# Substitutions in a nanobody against a DUF1569 protein

The starting nanobody lays its framework and CDR2 against a hydrophobic helical stretch of the target, a DUF1569 domain-containing protein from Acidobacteriota. Its long CDR3 reaches a neighboring surface of aromatic residues and histidines.

Target sequence: MKSLFNPADRESLSHRLAALEPDAQRQWGKMDPAQMLKHCSIALGDLLGDRSVKQAFLGKLITPLIRGQIFGEKPFRRNSPTDPIYVVSDLQDFEAERTRLATLIDRVVQRGAAKTEGRVHPFFGRLSGDQWGRLIYKHFDHHLRQFGV

Starting design: QVQLVESGGGLVQAGGSLRLSCAVSGRTSSNLAVGWFRQAPGKEREFVAGILWRGDNTYVADSAKGRFTISRDNAKNSVYLQMDSLKPEDTALYYCAAAEFDVASPLGGGKPISYWGQGTQVTVSS

Computed backbone of the complex, before any changes:
């Protein structure tokens, strides 16, 4: 099972991120590469924040229905809809966003699974550090594949 | 936009049965969950049952397990809650709810796009 907290898996994601071109052709979705990088940074920023997070009420509907898909080995489905509040549709600076995301990844890795343990996901509730590492990896893998890297 | 219209509520004797319907209309994505929540007077709204709009996955809350069944009829664009062996404690306003979710972005997407019906009253008399 791949995880951001596995050094080899993290290195693979970093190499793929470095290979991303600002004009890479998207395989699905509406974001360009810079917008995708910003989207991923927003997601990691929420994880790194100090604020208390409670599971969203509709997470109680969704989580039991899809737990196997989220934490299993299968990649995420292409063309899944994105919550409008996380859609990045304005112009972004590609190099600035690539640097920002790399910095956020480093911060999450430095904290490690132990310091991520028990943090609350807004849909899935409290997750283990191992579940977080797998979820983060799958999220990045999905968006990197979105652009052929 | 997804729109949800509930029907089938009413007054029923304890031990009886009732079937709630939720008509689902509008543009739906393949990643839609549809389900039922209920709210009794003076209590918090609680999850009852859910089903994926595409696929076979269902889930029923412990308080209703064995008594309630959720199902879907895609030809009629409807989700049903079959409620059997009703108890006075099942008295509540029942809401159909739907959530579009991004399986790939549960970390980054945070909250799903959600839709709620207006509610249908179920009253179970002793």
């Amino acid at each position: 099972m791949k995880s951001l907290f596995n050094p080899a898996d993290r290195e693979s994601l970093s190499h793929r991120l470095a290979a991303l071109e600002p004009d890479a052709q998207r395989q699905w979705g509406k974001m360009d590469p810079a917008q995708m990088l910003k989207h991923c940074s927003i997601a990691l920023g929420d994880l790194l924040g100090d604020r208390s997070v409670k599971q969203a009420f509709l997470g109680k509907l969704i989580t039991p229905l899809i737990r196997g898909q989220i934490f299993g080995e299968k990649p995420f489905r292409r063309n899944s809809p994105t919550d409008p509040i996380y859609v990045v549709s304005d112009l972004q600076d590609f190099e600035a966003e690539r640097t920002r995301l790399a910095t956020l990844i480093d911060r999450v890795v430095q904290r490690g699974a132990a310091k991520t343990e028990g943090r609350v996901h807004p849909f899935f509730g409290r997750l283990s550090g191992d579940q977080w590492g797998r979820l983060i990896y799958k999220h990045f893998d999905h968006h990197l594949r979105q652009f052929g890297v | 936009q997804v729109q949800l219209v509930e029907s089938g509520g009413g007054l029923v004797q304890a031990g009886g049965s009732l079937r709630l319907s939720c008509a689902v209309s509008g543009r739906t994505s393949s990643n839609l969950a549809v389900g039922w929540f209920r709210q009794a007077p003076g209590k918090e709204r609680e999850f009852v049952a859910g089903i994926l709009w595409r696929g076979d996955n269902t889930y029923v809350a412990d308080s209703a397990k064995g008594r309630f069944t959720i199902s879907r009829d895609n030809a009629k664009n409807s989700v049903y809650l079959q409620m059997d062996s009703l108890k006075p404690e099942d008295t509540a306003l029942y809401y159909c709810a739907a959530a579009e979710f991004d399986v790939a972005s549960p970390l980054g997407g945070g909250k799903p796009i959600s839709y709620w019906g207006q509610g249908t009253q179920v009253t179970v008399s002793s």

Numbering runs sequentially along each chain, not by an antibody scheme. All structures and effects come from comparing computer predictions, and none is measured. Each candidate alters the best design so far, and headings name binder residues.

## Asn31 to Gly, Leu107 to Gly, Ser114 to Trp

Asn31 in CDR1 hydrogen-bonds to target Ser80. In CDR3, Leu107 nestles against target Ala43, Trp132, Leu135, Ile136 and His139, and Ser114 meets target Leu58. How does predicted affinity change?

Result: It falls, and the starting design stays. The candidate cannot be placed reliably, but losing leucine's hydrophobic bulk is a plausible cost.

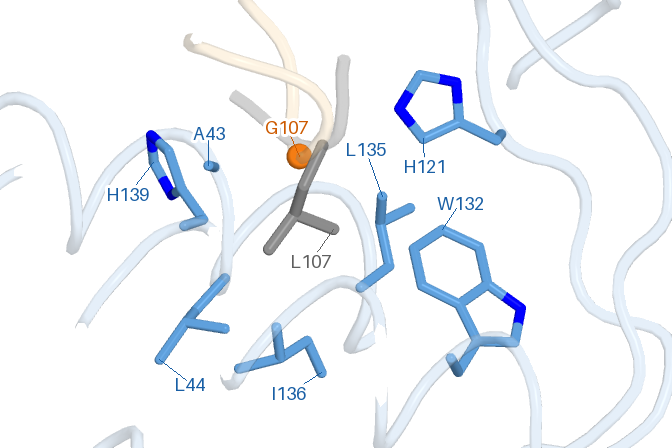
Leu107 to Gly near target Trp132, Leu135 and Ile136, with the old side chain gray, the new orange and target residues blue. The close-ups each come from a single predicted structure, whose polar contacts are dashed; the text counts only contacts that most of the models share.

## Ser30 to Gln, Ala99 to Phe

Ser30 in CDR1 hydrogen-bonds to target Arg77, while Ala99, early in CDR3, rests on target Leu58 and Ile62. Would predicted binding suffer?

Result: Yes, it would suffer, so neither substitution is kept. The pose is uncertain, though phenylalanine may be too large for alanine's space.

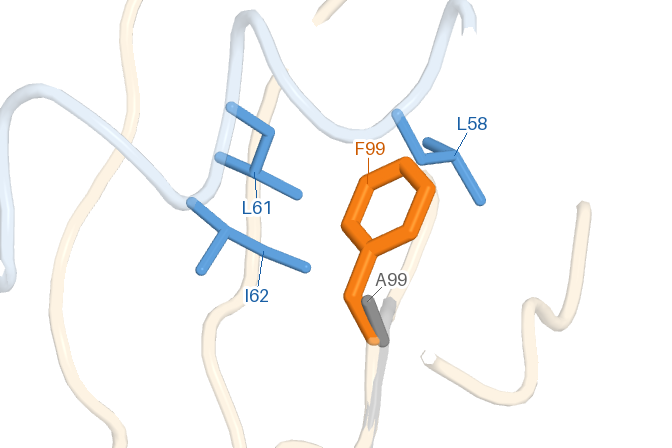
Ala99 to Phe, laid onto the earlier pose, beside target Leu58, Leu61 and Ile62.

## Pro106 to Asn, Gly110 to Ser

Both lie in CDR3. Pro106 contacts target Phe76, Phe124 and Leu135, and its backbone hydrogen-bonds to target His121. Gly110 grazes target Tyr86, Pro122 and Phe123. Is this candidate predicted to outperform the starting design?

Result: No, they perform alike, and the starting design stays. Without a dependable pose, the tie is unexplained.

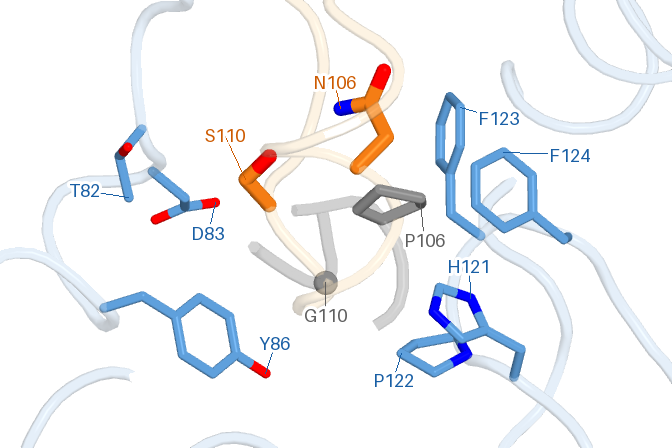
Pro106 to Asn and Gly110 to Ser near target Tyr86, His121, Phe123 and Phe124.

## Ala99 to Gly, Ala104 to Ile, Gly108 to Met

In CDR3, Ala99 rests on target Leu58 and Ile62, Ala104 meets target His142, and Gly108 skims target Ala43 and Tyr86. Could these substitutions tighten the predicted hold?

Result: Yes, greatly, and this becomes the best design so far. Ile104 adds target Phe76, Met108 reaches target Met31, His39 and His143, and Gly99 keeps only faint contact. Binder Leu107 also gains target Phe76, while Asn31 loses its hydrogen bond. Fuller hydrophobic packing along CDR3 probably helps, though no single substitution can take the credit.

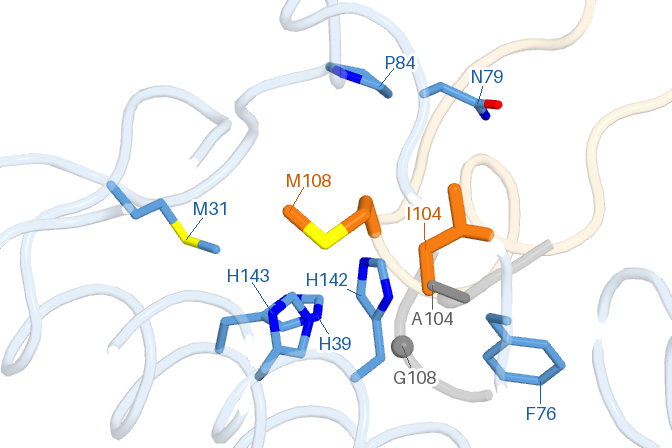
Ala104 to Ile and Gly108 to Met among target Met31, His39, Phe76, His142 and His143.

## Gly99 to Tyr, Phe101 to Leu, Gly110 to Leu

In CDR3, Gly99 brushes target Leu58, Leu61 and Ile62, Phe101 covers target Ile62 and Ile66, and Gly110 grazes target Pro84 and Tyr86. What happens to predicted affinity?

Result: It falls sharply, and the candidate is dropped. No trustworthy pose emerges, but a ring at binder position 99 again accompanies a loss, suggesting crowding.

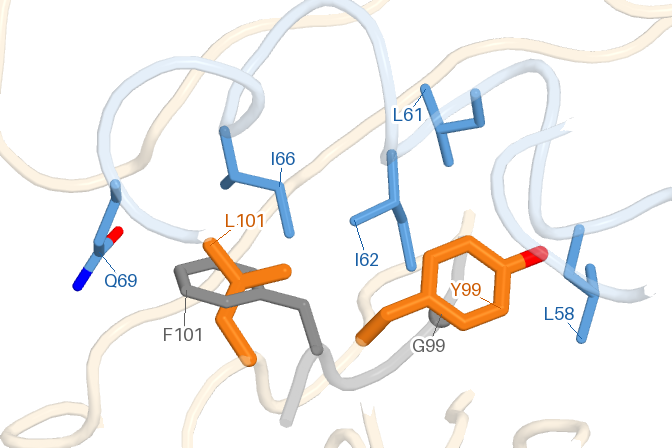
Phe101 to Leu and Gly99 to Tyr beside target Leu58, Leu61, Ile62 and Ile66.

## Gly50 to Leu, Gly109 to Ser, Pro112 to Phe

Gly50 in CDR2 skims target Leu61 and Leu65. In CDR3, Gly109 brushes target Tyr86, and Pro112 sits against target Leu58 and Phe123. Would these substitutions harm predicted binding?

Result: Yes, badly, so none is kept. Ser109 hydrogen-bonds to target Asp83 and Phe112 adds target Ile62, but the binder shifts, and its Ala33 and Phe37 lose target Leu61. The added bulk may push it off its seat.

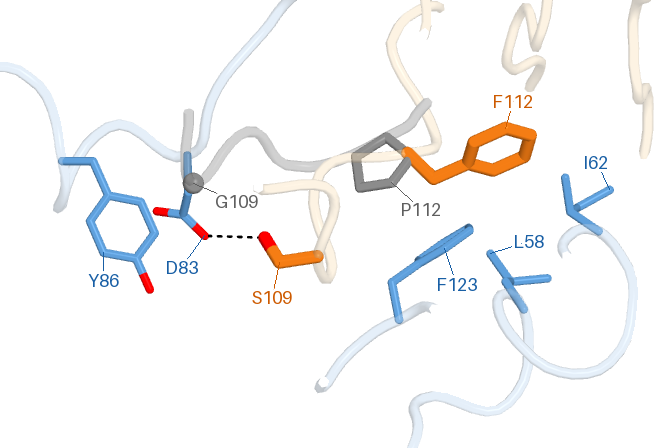
Pro112 to Phe and Gly109 to Ser near target Leu58, Ile62, Asp83 and Phe123.

## Ile104 to Thr, Gly110 to Ser, Ser114 to Gly

In CDR3, Ile104 spans target Phe76 and His142, Gly110 grazes target Pro84 and Tyr86, and Ser114 meets target Leu58. Does this candidate beat the best design so far in prediction?

Result: No, it underperforms by far and is discarded. Thr104 loses target His142, Ser110 just reaches target Asp83, and Gly114 hardly meets target Leu58. Smaller, more polar threonine may fill isoleucine's space poorly.

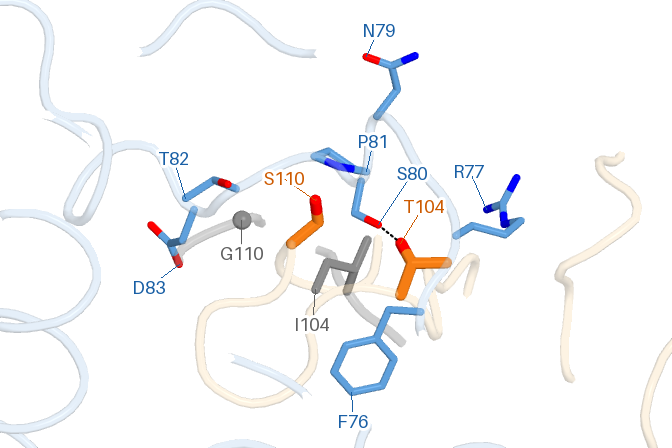
Ile104 to Thr and Gly110 to Ser near target Phe76, Arg77 and Asp83.

## Phe101 to Tyr, Ile113 to Leu

In CDR3, Phe101 covers target Ile62 and Ile66, while Ile113 only brushes target Leu58. Might the modelled hold tighten?

Result: No, it stays similar, and neither substitution is carried forward. Both new residues keep the old contacts, as might be expected when an aromatic ring is preserved and one aliphatic chain replaces another.

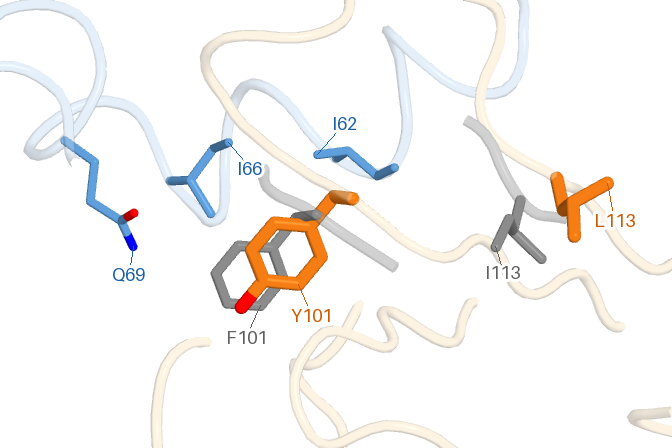
Phe101 to Tyr and Ile113 to Leu, with target Ile62, Ile66 and Gln69.

## Gly35 to Lys, Asn57 to Asp, Ile104 to Val

Gly35 in CDR1 skims target Leu61, and Asn57 in CDR2 hydrogen-bonds to the backbone of target Leu65. Ile104 spans target Phe76 and His142. How does predicted affinity respond?

Result: It falls steeply, and the candidate is set aside. The pose is unreliable, but placing charges beside a hydrophobic helix could be costly, as could shortening Ile104.

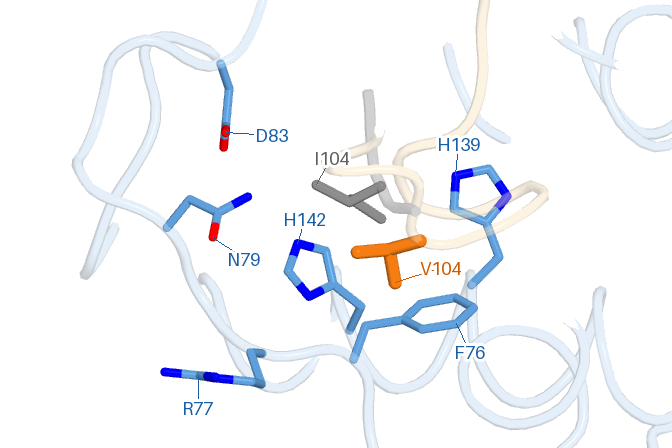
Ile104 to Val, laid onto the earlier pose, near target Phe76 and His142.

## Tyr59 to Asn, Ser114 to Gln

Tyr59 in CDR2 leans on target Pro64, and Ser114 in CDR3 on target Leu58. Would modelled binding suffer?

Result: No, it would hold steady, and the best design so far stays. Both contacts survive, and binder Pro112 gains target Ile62. The tyrosine ring appears dispensable in this pairing.

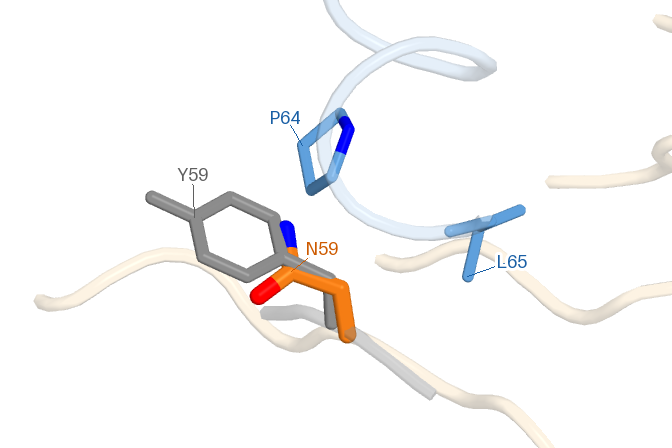
Tyr59 to Asn beside target Pro64 and Leu65.

## Val34 to Ser, Gly110 to Arg

Val34 in CDR1 scarcely meets target Leu61, and Gly110 in CDR3 grazes target Pro84 and Tyr86. Is this candidate computed to outperform the best design so far?

Result: No, they perform alike, so neither substitution is kept. Ser34 remains marginal, while Arg110 lies against target Tyr86. Position 110 evidently has room for a long side chain, with no clear benefit.

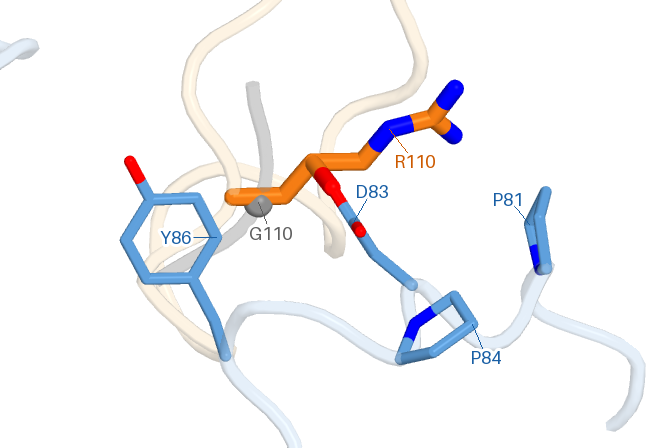
Gly110 to Arg near target Asp83, Pro84 and Tyr86.

## Met108 to Gln, Pro112 to Leu, Ser114 to Phe

In CDR3, Met108 contacts target Met31, His39 and His143. Pro112 sits against target Leu58 and Phe123, and Ser114 also meets that leucine. Could these substitutions give a tighter predicted hold?

Result: No, a much looser one, and the candidate is dropped. Its placement is uncertain. Replacing Pro112 again accompanies a large loss, perhaps because its rigid ring shapes the loop.

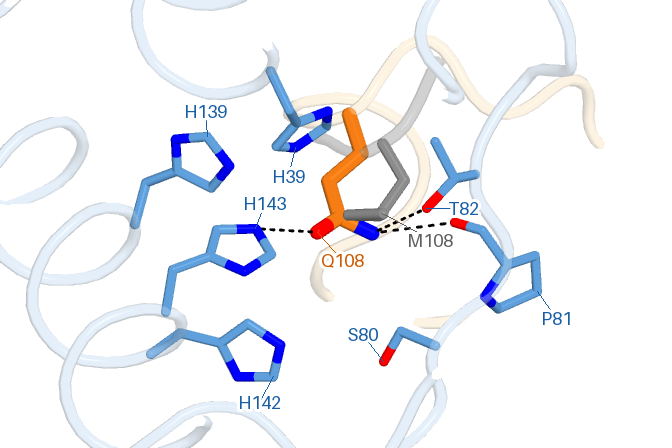
Met108 to Gln near target His39, His139, His142 and His143.

## Gly35 to Ser, Tyr59 to Gln, Gly110 to Ala

Gly35 in CDR1 skims target Leu61, Tyr59 in CDR2 leans on target Pro64, and Gly110 in CDR3 grazes target Pro84 and Tyr86. Which way does predicted affinity move?

Result: It falls sharply, and nothing is kept. There is no reliable pose to explain why. Positions 59 and 110 have tolerated other substitutions, which casts some suspicion on losing Gly35.

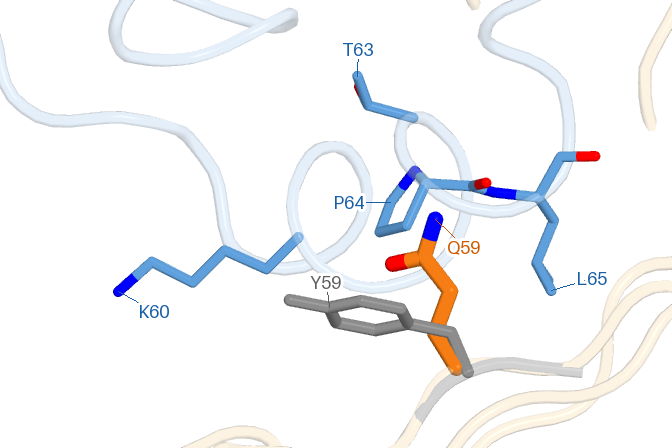
Tyr59 to Gln, laid onto the earlier pose, beside target Pro64 and Leu65.

## Pro106 to Val, Met108 to Gly

In CDR3, Pro106 now rests on target Phe123 and Phe124, and Met108 contacts target Met31, His39 and His143. Would predicted binding suffer?

Result: No, it would improve, making this the best design so far. Val106 keeps both phenylalanines, Gly108 lightly touches target His39, Ile42, Val87 and His139, and binder Ser105 gains target Ile85. A more flexible loop may settle better, and methionine is evidently not essential.

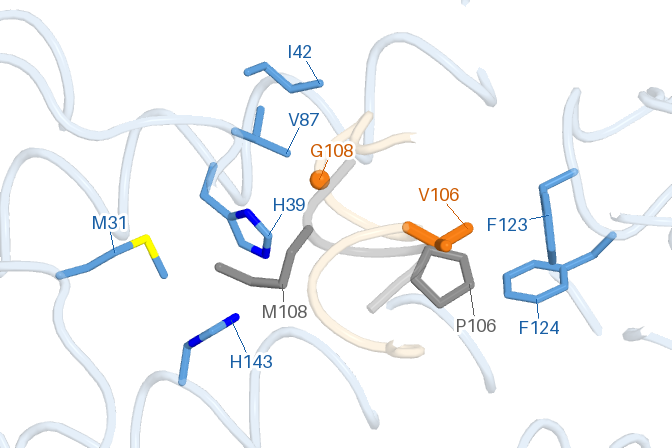
Met108 to Gly and Pro106 to Val near target His39, Val87, Phe123 and Phe124.

## Gly99 to Lys, Ile104 to Gly, Leu107 to Ile

In CDR3, Gly99 brushes target Leu58, Leu61 and Ile62. Ile104 spans target Phe76 and His142, and its backbone hydrogen-bonds to target His39. Leu107 contacts target Phe76, Phe124, Leu135 and His139. Is this candidate predicted to outperform the best design so far?

Result: No, it underperforms by far and is discarded. The pose is doubtful, but crowding position 99 and stripping the side chain from 104 both echo earlier losses.

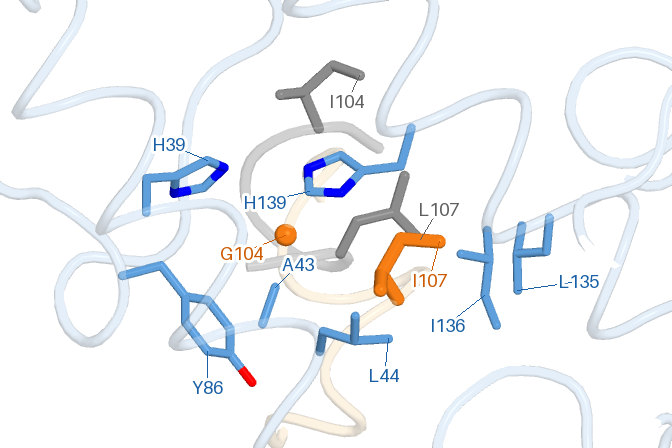
Leu107 to Ile and Ile104 to Gly near target His39, Leu135 and His139.

## Ser105 to Val, Ile113 to Asp, Ser114 to Asp

In CDR3, Ser105 contacts target Ile85, while Ile113 brushes target Leu58 and Ser114 rests on it. Could these substitutions tighten the modelled hold?

Result: Yes, the hold is tighter, and all three are kept. Their contacts persist, while binder Ala33 gains target Ile62 and binder Phe37 gains target Lys60. Valine probably suits the nonpolar isoleucine better than serine does. The contacts reveal no clear role for the new negative charges.

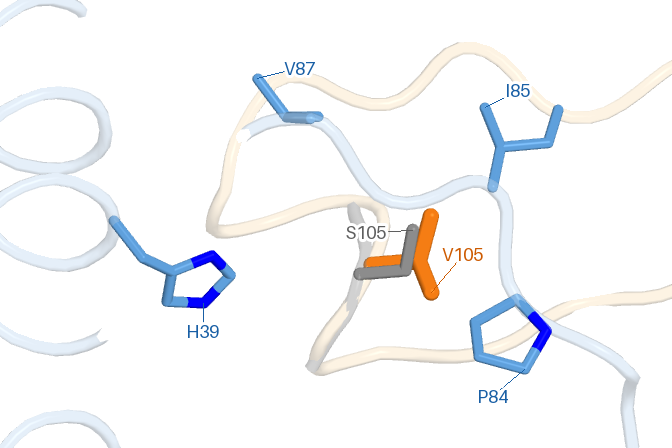
Ser105 to Val near target Pro84, Ile85 and Val87.

## What this target wants from a binder

That last candidate is the best overall, with a confidently modelled interface and far better predicted binding than the start. It carries Ala99 to Gly, Ala104 to Ile, Ser105 to Val, Pro106 to Val, Ile113 to Asp and Ser114 to Asp.

Final design: QVQLVESGGGLVQAGGSLRLSCAVSGRTSSNLAVGWFRQAPGKEREFVAGILWRGDNTYVADSAKGRFTISRDNAKNSVYLQMDSLKPEDTALYYCAAGEFDVIVVLGGGKPDDYWGQGTQVTVSS

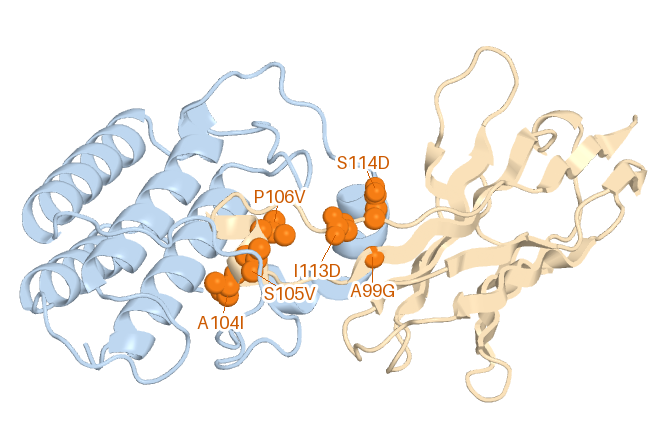
The final complex, target pale blue and binder pale orange, with side chains that differ from the start as orange spheres.

The predictions favor covering two largely hydrophobic surfaces. Binder Ala33, Phe37, Phe47, Leu52 and Trp116 line the target helix from Phe57 to Leu65, and binder Asn57 hydrogen-bonds to its backbone. An aromatic at binder position 101, phenylalanine or tyrosine, covers target Ile62 and Ile66.

On the other surface, the predictions favor branched aliphatic side chains from binder positions 103 to 107. Ile104 spans target Phe76 and His142, Val105 meets target Ile85, Val106 meets target Phe123 and Phe124, and Leu107 lies among target Phe76, Phe124, Leu135 and His139. Binder Pro112 bridges the two surfaces, while 113 and 114 accept aspartate.

Because substitutions came in groups, the cautions are inferences. The predictions disfavor bulk at binder positions 50 and 99, aromatics at 114, shrinking Ile104, and replacing Gly35, Leu107 or Pro112.